# An Antibody Fv Against a Mycobacterial OmdA Domain Protein

The starting design was an antibody Fv, modelled across a short loop and the neighbouring helices of an OmdA domain containing protein from Mycobacteriaceae.

Target sequence: MTEREVLDVRAPEHWEQWLEANHDTASDVWVRLFNKAAGDVPLGYGEAVEIALCFGWIDSLARGYDEVSRIQRFSPRTPKSAWSKSNVDRVTRLIESGRMRPQGLRHVDAAKAEGRWPPIQADGGTP

Starting design: VH: QVQLQESGPGLVKPSQTLSLTCSFSGFSASESGVRVGWIRQPSGKGLEWLAYILSNPNKLYNPSLKSRLTISKDTSKNQVSLKITSVTAADTAVYFCANATKYMILYWGQGTLVTVSS VL: DIQMTQSTSSLSASVGDRVTITCRASQRLGEYLAWYQQKPGKAVKLLIYYVFHLKSGVPSRFSGSGSGTDYTLTISSLQQEDFATYFCQQLKSTPTTFGQGTKLEIK

Predicted structure:
């Protein structure tokens, strides 16, 4: 198998379909995300993160790919994965809007059961 | 802050087309995973799902009514419309607009009564 | 299609009672079941999604449970405002379908 898989997805639905099929078996994936220089942005970063969070996945490393795009790594959350303020805010909104899937919600439930929700934040923000 | 308001004719004659409009605010019909749709309830009876329109304008229809239903969306106006052709007395019901996802109906409108009568 | 059955159409109870409303599916649902409250003159409200998760703002006296084909909604200590009709809904497959409803009436 290749060391890294890079997805060139055409729409949020393609990213969601990949996660539907692979979220519980894959160790990571790199998603090609376009910057404004491309003009056409078929999948934005914020939307890609929201979709990943629904499945209990999280973003991490990013790298340049070409002049109009970057690749963003996504992988499953672990019990040690931090809950950043932005991701707590995203998850809260996803739950409120009914978009959070059972797979992602189980990570929130687990954090609550272990006393890690609200999570510890480096800047002291209240989740 | 989510609000959904149904607008309809009140009274429709048999064989005509029933047209409904839902005006909504407090959410985006273009957001991934969001659905807007219609459920109806005949007097003293249970709920029947009719149709959803999805964020990527795909449409889902109840198969038992599909040949008579048309759902449409105007995202610039935050409106969703439903048409039911060739109505009969069996179409008399309260019609609800709904803000939903694949997994739940988050918010319902208060409903609008449509009576089909000669 | 998945049929949803609420075998009890009407249930009488008093304030303070523990009430259980049941819902049976014709096929296994997994976690794709929701409960709704309908009151005369008011919008239908989502109470519970994914079998047991409370919608924000729903009082903790409401709870859901079940698996496979059998699901329950429980109100641990009935309040005056809880007299309403309660529906279950399966969201596993299209068409999404509802139980017939259970009307909870004051005794």
């Amino acid at each position: 198998m290749t060391e890294r898989e890079v997805l060139d997805v055409r729409a949020p639905e393609h990213w969601e379909q990949w996660l539907e099929a692979n979220h519980d078996t894959a160790s990571d994936v790199w998603v090609r995300l376009f910057n404004k220089a491309a003009g056409d942005v078929p999948l934005g970063y914020g939307e890609a993160v929201e979709i990943a969070l629904c499945f209990g996945w999280i973003d991490s490393l990013a790298r340049g790919y070409d002049e109009v795009s970057r690749i963003q790594r996504f992988s499953p959350r672990t019990p040690k994965s931090a809950w950043s303020k932005s991701n707590v805010d995203r998850v809260t909104r996803l739950i409120e809007s009914g978009r959070m899937r059972p797979q992602g919600l189980r990570h929130v439930d687990a954090a609550k059961a272990e006393g890690r929700w609200p999570p510890i934040q480096a800047d002291g923000g209240t989740p | 802050q989510v609000q959904l308001q149904e607008s309809g004719p009140g009274l429709v004659k048999p064989s005509q087309t029933l047209s409904l409009t839902c005006s909504f605010s407090g959410f985006s019909a273009s957001e991934s995973g969001v659905r807007v749709g219609w459920i109806r309830q005949p007097s003293g009876k249970g709920l029947e799902w009719l149709a959803y329109i999805l964020s990527n304008p795909n449409k889902l229809y109840n198969p038992s009514l599909k040949s008579r239903l048309t759902i449409s969306k105007d995202t610039s106006k935050n409106q969703v419309s439903l048409k039911i052709t060739s109505v009969t007395a069996a179409d008399t019901a309260v019609y609800f607009c709904a803000n939903a996802t694949k997994y739940m109906i988050l918010y319902w409108g208060q409903g609008t009564l449509v009576t089909v009568s000669s | 299609d998945i049929q949803m059955t609420q075998s009890t159409s009407s249930l009488s109870a008093s304030v303070g009672d523990r009430v259980t409303i049941t819902c049976r599916a014709s096929q296994r649902l997994g976690e794709y079941l929701a409960w709704y409250q309908q009151k005369p003159g008011k919008a239908v409200k989502l109470l519970i999604y994914y079998v047991f998760h409370l919608k924000s703002g729903v009082p903790s006296r409401f709870s859901g449970s079940g698996s496979g084909t059998d699901y329950t909604l429980t109100i641990s200590s009935l309040q005056q405002e809880d007299f309403a009709t309660y529906f279950c809904q399966q969201l596993k497959s299209t068409p999404t379908t509802f139980g017939q409803g259970t009307k909870l009436e004051i005794k």

Every structure and outcome described here was computed, not measured. Residues are numbered sequentially along each chain.

In CDR-H3, heavy-chain Thr101, Met104 and Leu106 gathered around target Gly98, while heavy-chain Tyr103 met target Arg101. CDR-H1 lay against target Arg99, and CDR-H2 reached target Glu13. The light chain covered the adjoining stretch of the target, from Met100 to Asp109. Each round altered the working design, the best variant up to that point.

## The central loop and its flanks

Round 1 tested light-chain Y50E, which was predicted to destabilize the complex severely. The tyrosine had hydrogen-bonded to the backbone of target Met100 and rested against target Arg101, Pro102 and Leu105. With glutamate, no reliable binding mode emerged. A negative charge near an arginine was apparently no substitute for a broad aromatic ring.

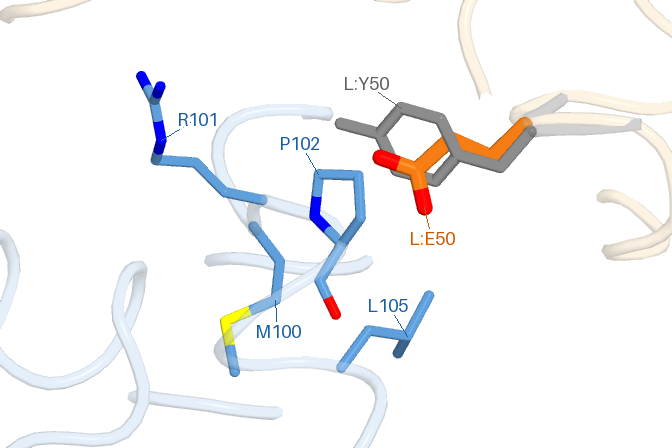
Light-chain Y50E overlaid on the earlier pose, with the old side chain gray, the new one orange, and target Met100, Arg101, Pro102 and Leu105 blue. These views use one predicted model apiece and draw its polar contacts as dashes; the description keeps to bonds found in a majority of the models.

Round 2 combined heavy-chain S32K/M104D with light-chain H53Q and scored far below the working design. Originally, Ser32 made a backbone hydrogen bond to target Arg99, Met104 touched target Gly98, and His53 engaged target Leu105 and Asp109. The variant could not be placed with confidence. Burying aspartate against the glycine may have been costly, but no replacement was isolated.

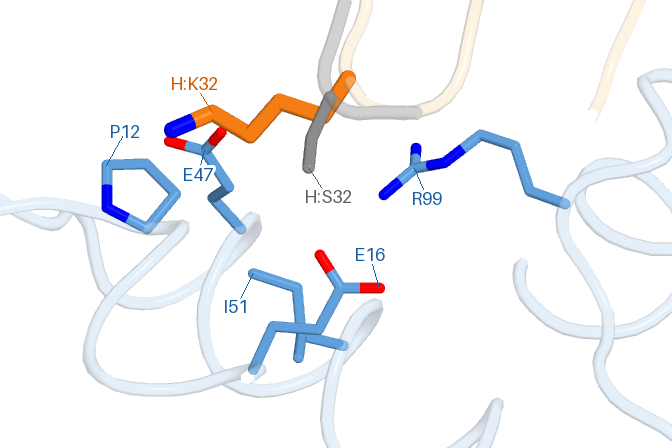
Heavy-chain S32K overlaid on the earlier pose, near target Pro12, Glu16, Glu47, Ile51 and Arg99.

Heavy-chain Y103Q, in round 3, was predicted to be neutral. Glutamine still lay against target Arg101 but lost the tyrosine's hydrogen bond, while heavy-chain Lys102 gained a salt bridge to target Glu20. The ring seemed dispensable, although the new bridge may have offset its loss. The working design kept tyrosine.

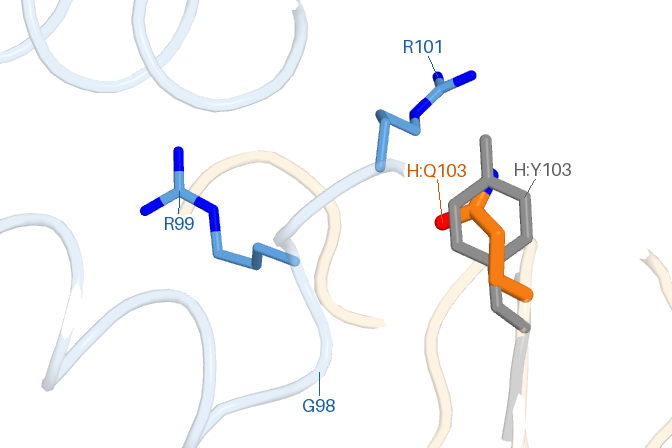
Heavy-chain Y103Q beside target Gly98, Arg99 and Arg101.

In round 4, light-chain Y50Q greatly underperformed in silico. The tyrosine's contacts with target Met100, Arg101, Pro102 and Leu105 gave way to an uncertain pose. Because uncharged glutamine fared like glutamate, loss of the tyrosine probably mattered more than charge.

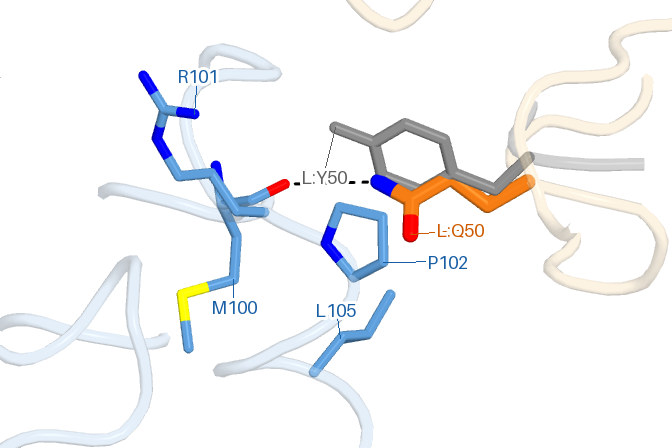
Light-chain Y50Q with target Met100, Arg101, Pro102 and Leu105.

Round 5 introduced heavy-chain L106S, predicted to be strongly deleterious. Leucine had fitted against target Ser97 and Gly98, and the serine variant had no dependable pose. A small polar side chain probably left this surface poorly covered.

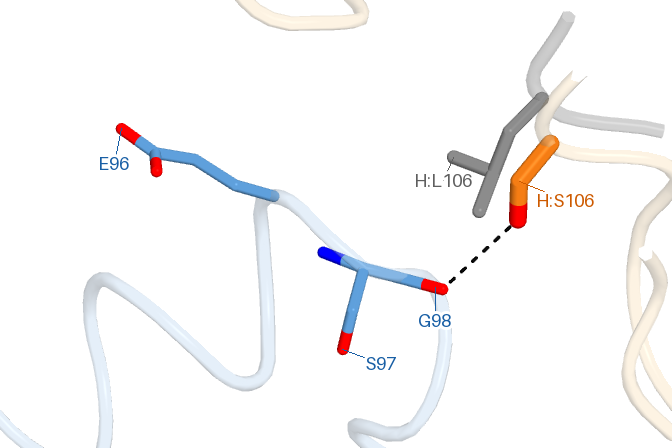
Heavy-chain L106S opposite target Glu96, Ser97 and Gly98.

Heavy-chain L106Y followed in round 6 and scored far below the working design. No convincing arrangement replaced the leucine's packing on target Ser97 and Gly98. With both smaller and larger residues disfavored, the site appeared to need a nonpolar side chain of about leucine's size.

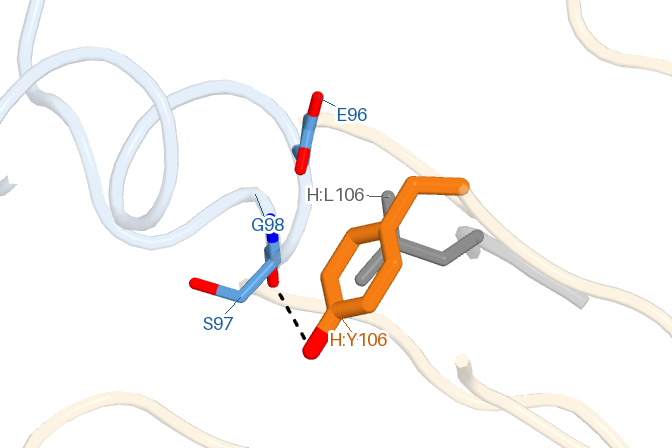
Heavy-chain L106Y opposite target Glu96, Ser97 and Gly98.

## CDR-H1 and the acidic helix

In round 7, heavy-chain S32R was predicted to stabilize the complex. In place of serine's backbone hydrogen bond to target Arg99, arginine lay against target Pro12 and Arg99 and formed salt bridges with target Glu13 and Glu16. Reaching this acidic helix presumably outweighed the costs: the new charge sat close to target Arg99, and heavy-chain Glu31 lost its packing and salt bridge with that residue. S32R entered the working design.

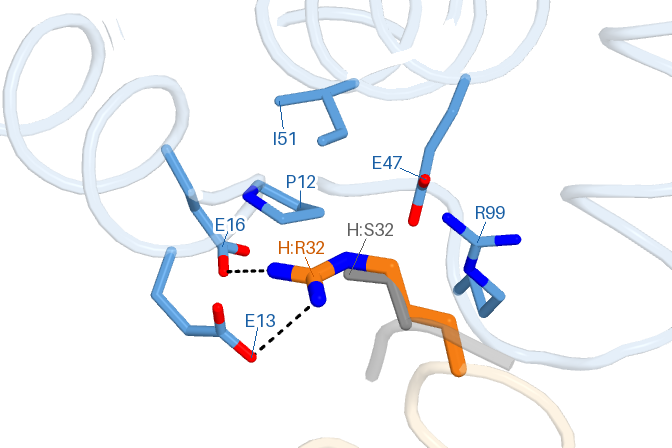
Heavy-chain S32R among target Pro12, Glu13, Glu16, Glu47, Ile51 and Arg99.

## The light-chain surface and CDR-H3

Round 8 joined heavy-chain Y103T to light-chain Y49E/Y50G, and the variant underperformed by a wide margin in silico. Heavy-chain Tyr103 had engaged target Arg101, light-chain Tyr49 had only grazed target Ile95 and Leu105, and light-chain Tyr50 had covered the patch around target Pro102. The new pose was unreliable. Earlier rounds suggested that losing Tyr50 could suffice, though the other replacements may have contributed.

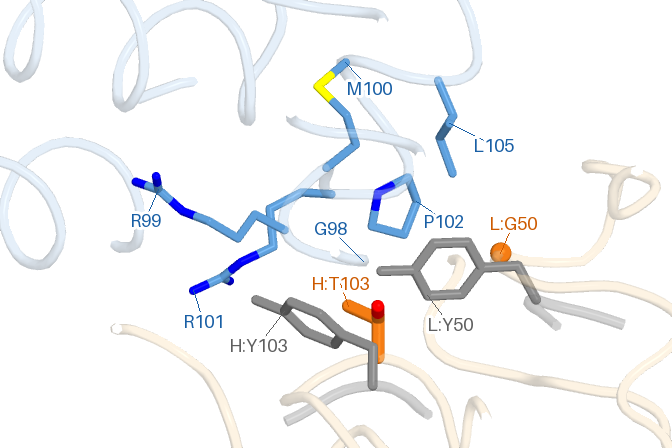
Heavy-chain Y103T and light-chain Y50G along target Gly98 to Pro102 and Leu105.

Light-chain E31D scored level with the working design in round 9 and was not kept. Aspartate preserved both the contact with target Pro102 and the salt bridge to target Arg106, suggesting that the shorter acid had enough reach.

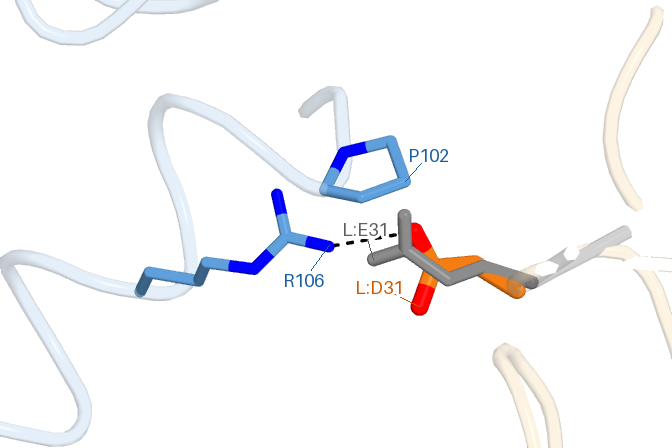
Light-chain E31D near target Pro102 and Arg106.

Round 10 examined light-chain Y32F, which was predicted to be neutral. Tyrosine had leaned on target Pro102, whereas phenylalanine made no persistent target contact. That packing therefore seemed to contribute little, and the working design was unchanged.

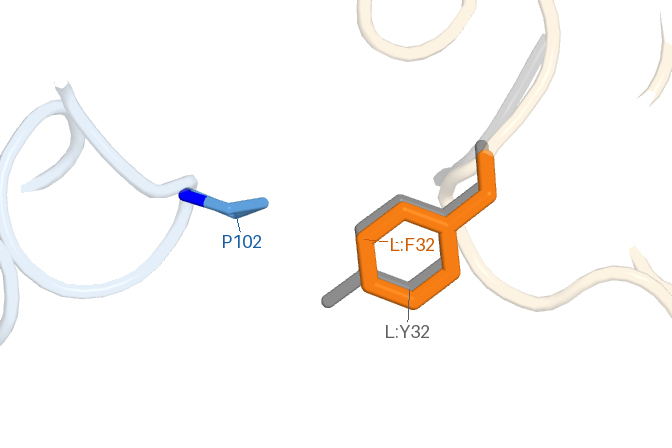
Light-chain Y32F with target Pro102.

Heavy-chain L106H and light-chain Y49F/H53D, combined in round 11, were predicted to be highly deleterious. The variant lacked a trustworthy pose. Histidine removed the leucine lying on target Ser97 and Gly98, aspartate replaced a hydrogen-bond partner of target Asp109 with a like charge, and phenylalanine altered a marginal contact. The first two were plausible causes but could not be separated.

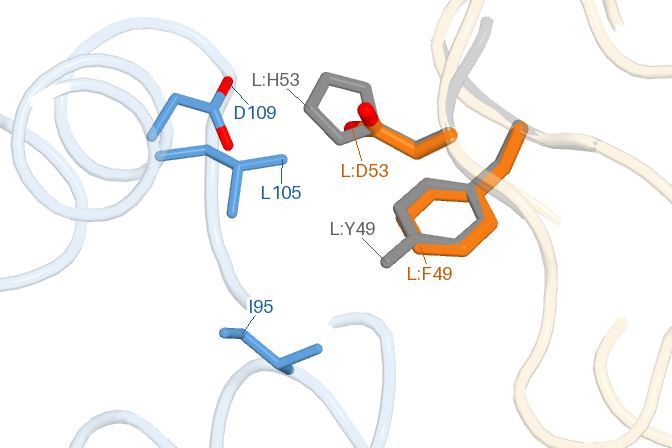
Light-chain Y49F/H53D overlaid on the earlier pose, near target Ile95, Leu105 and Asp109.

In round 12, heavy-chain T101D was predicted to destabilize the complex greatly. Threonine had nestled against target Gly98 and hydrogen-bonded to its backbone; the aspartate variant could not be positioned reliably. A carboxylate cannot donate a hydrogen bond as a hydroxyl can, and it is costly to remove from water, so either property might explain the result.

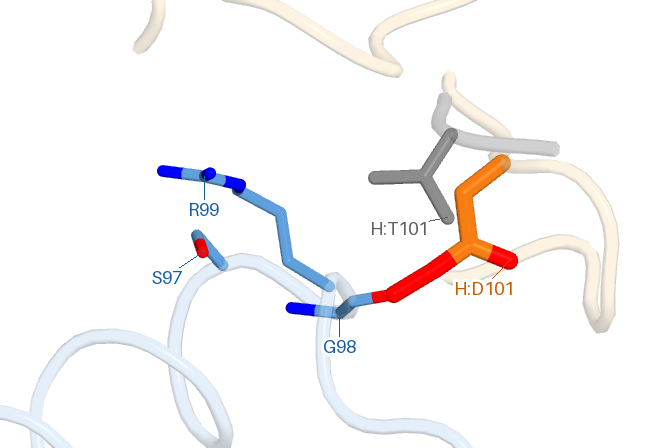
Heavy-chain T101D beside target Ser97, Gly98 and Arg99.

Round 13 brought heavy-chain Y103R, which scored far below the working design. The tyrosine's packing and hydrogen bond with target Arg101 disappeared, and arginine found no lasting partner. Heavy-chain Thr101 also lost its hydrogen bond to target Gly98. Repulsion between the arginines may have disturbed the fit of CDR-H3, a problem that uncharged glutamine would have avoided.

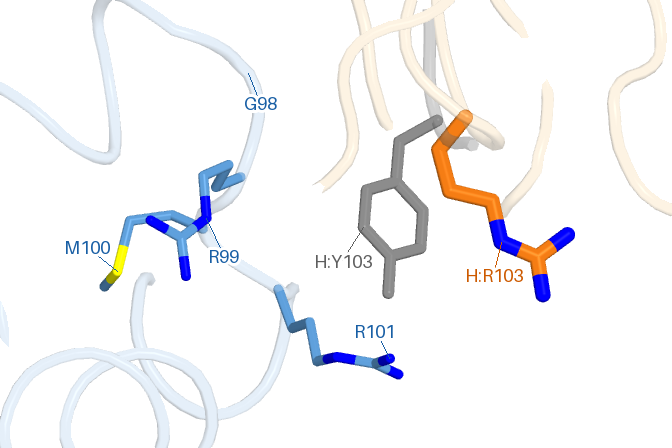
Heavy-chain Y103R with target Gly98, Arg99, Met100 and Arg101.

Light-chain H53R, in round 14, was predicted to be beneficial. Arginine maintained the packing against target Leu105 and turned the hydrogen bond with target Asp109 into a salt bridge. Its hydrocarbon stem and charged tip probably suited these adjacent nonpolar and acidic residues. H53R was carried forward alongside heavy-chain S32R.

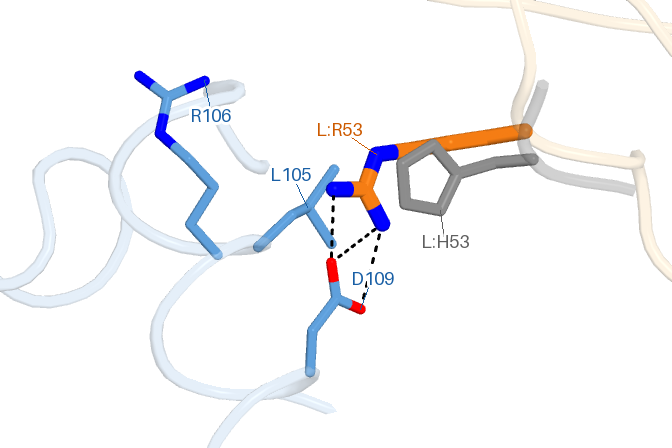
Light-chain H53R beside target Leu105, Arg106 and Asp109.

Round 15 paired heavy-chain T101N/Y103E with light-chain Y50D and heavily underperformed in silico. The original residues had hydrogen-bonded to target Gly98, Arg101 and Met100, respectively, and no credible pose remained. Removing light-chain Tyr50 was again a likely cause, so the result said little about either heavy-chain replacement.

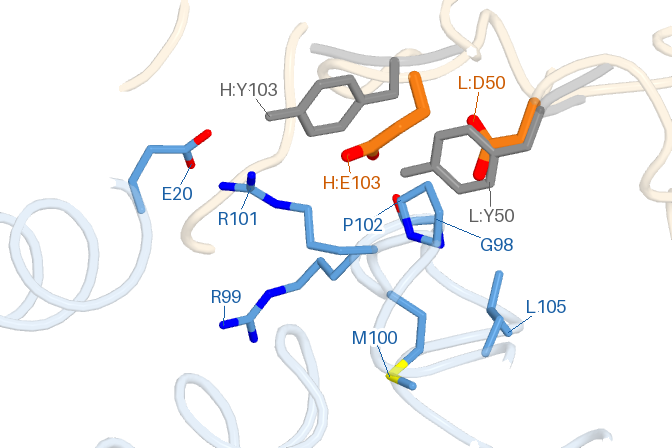
Light-chain Y50D and heavy-chain Y103E overlaid on the earlier pose, with target Glu20, Gly98 to Pro102 and Leu105.

## The heavy-chain contact surface

Heavy-chain M104Y scored below the working design in round 16. Tyrosine touched target Gly98, as methionine had. Elsewhere, heavy-chain Arg32 gained packing against target Glu13, and heavy-chain Lys102 came near the like charge of target Arg101. That repulsion or the ring's rigidity may have mattered, but the contacts gave no clear explanation.

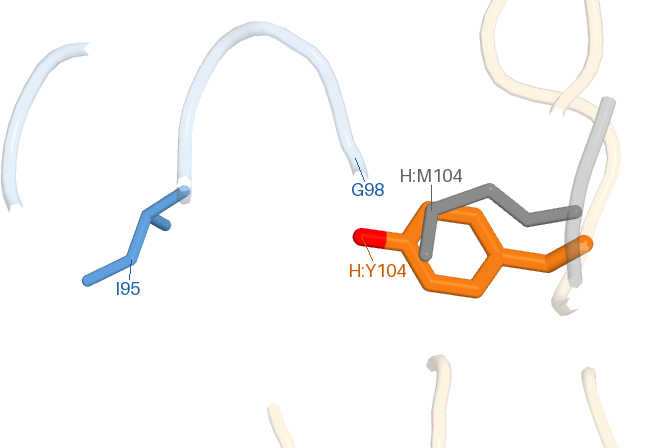
Heavy-chain M104Y near target Ile95 and Gly98.

In round 17, heavy-chain R32Y/P57D/Y103N outperformed the working design in silico, and all three replacements were kept. Arg32 had bridged to target Glu13 and Glu16 while sitting near the positive charge of target Arg99. Tyr32 instead lay against target Pro12, Glu13, Glu16 and Ile51, hydrogen-bonded to Glu16 and made a backbone hydrogen bond to Arg99. Heavy-chain Asn56 also regained its hydrogen bond to target Glu13.

Heavy-chain position 57 made no stable target contact before or after, and Asn103 only brushed target Arg101, where tyrosine had packed and hydrogen-bonded. Broad packing by Tyr32 without charge repulsion was a plausible explanation, but no variant isolated its contribution.

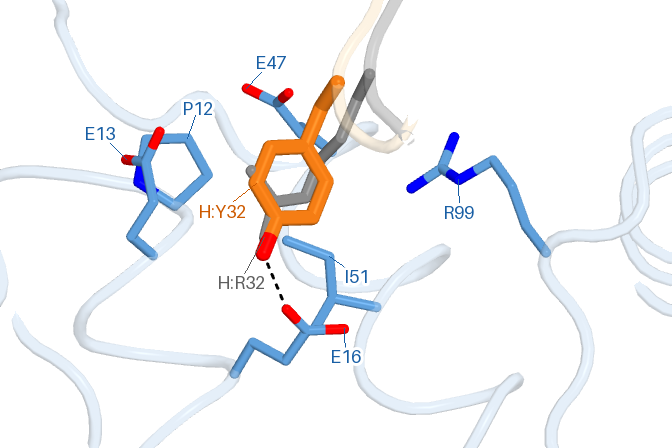
Heavy-chain R32Y among target Pro12, Glu13, Glu16, Glu47, Ile51 and Arg99.

## The interface as a whole

The round 17 variant was the best overall and scored far above the start, from which it differed by heavy-chain S32Y/P57D/Y103N and light-chain H53R. Its interface was predicted with confidence.

Final design: VH: QVQLQESGPGLVKPSQTLSLTCSFSGFSASEYGVRVGWIRQPSGKGLEWLAYILSNDNKLYNPSLKSRLTISKDTSKNQVSLKITSVTAADTAVYFCANATKNMILYWGQGTLVTVSS VL: DIQMTQSTSSLSASVGDRVTITCRASQRLGEYLAWYQQKPGKAVKLLIYYVFRLKSGVPSRFSGSGSGTDYTLTISSLQQEDFATYFCQQLKSTPTTFGQGTKLEIK

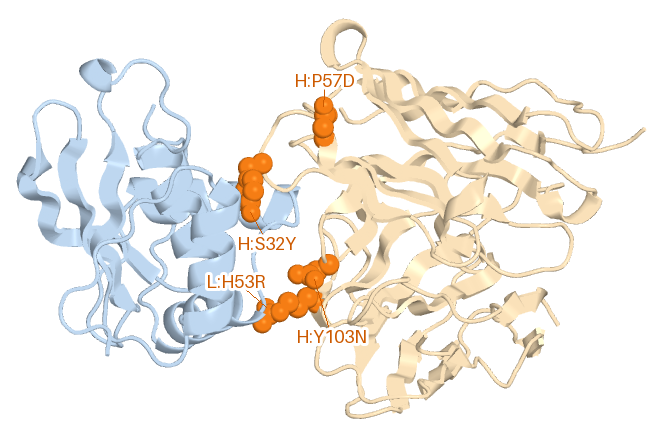
The final complex, with the target pale blue, the binder pale orange and side chains that differ from the start as orange spheres.

The predictions favored a binder that fitted closely around the target's central loop. At target Gly98, this meant a small hydrogen-bonding residue, heavy-chain Thr101, supported by nonpolar heavy-chain Met104 and Leu106. Light-chain Tyr50 supplied a ring over target Arg101, Pro102 and Leu105 and a hydrogen bond to the target backbone.

On the flanks, they favored light-chain Arg53 opposite target Asp109, and a large side chain at heavy-chain position 32 able to pack and make polar contacts with the acidic helix: arginine or, in the best combination, tyrosine. Either acid served at light-chain position 31, and either tested ring at light-chain position 32. Heavy-chain position 103 accepted uncharged amides.

The predictions argued against replacing light-chain Tyr50 with a small or polar nonaromatic residue. In the heavy chain, they disfavored serine or tyrosine at 106, tyrosine at 104, aspartate at 101, and arginine at 103 beside target Arg101.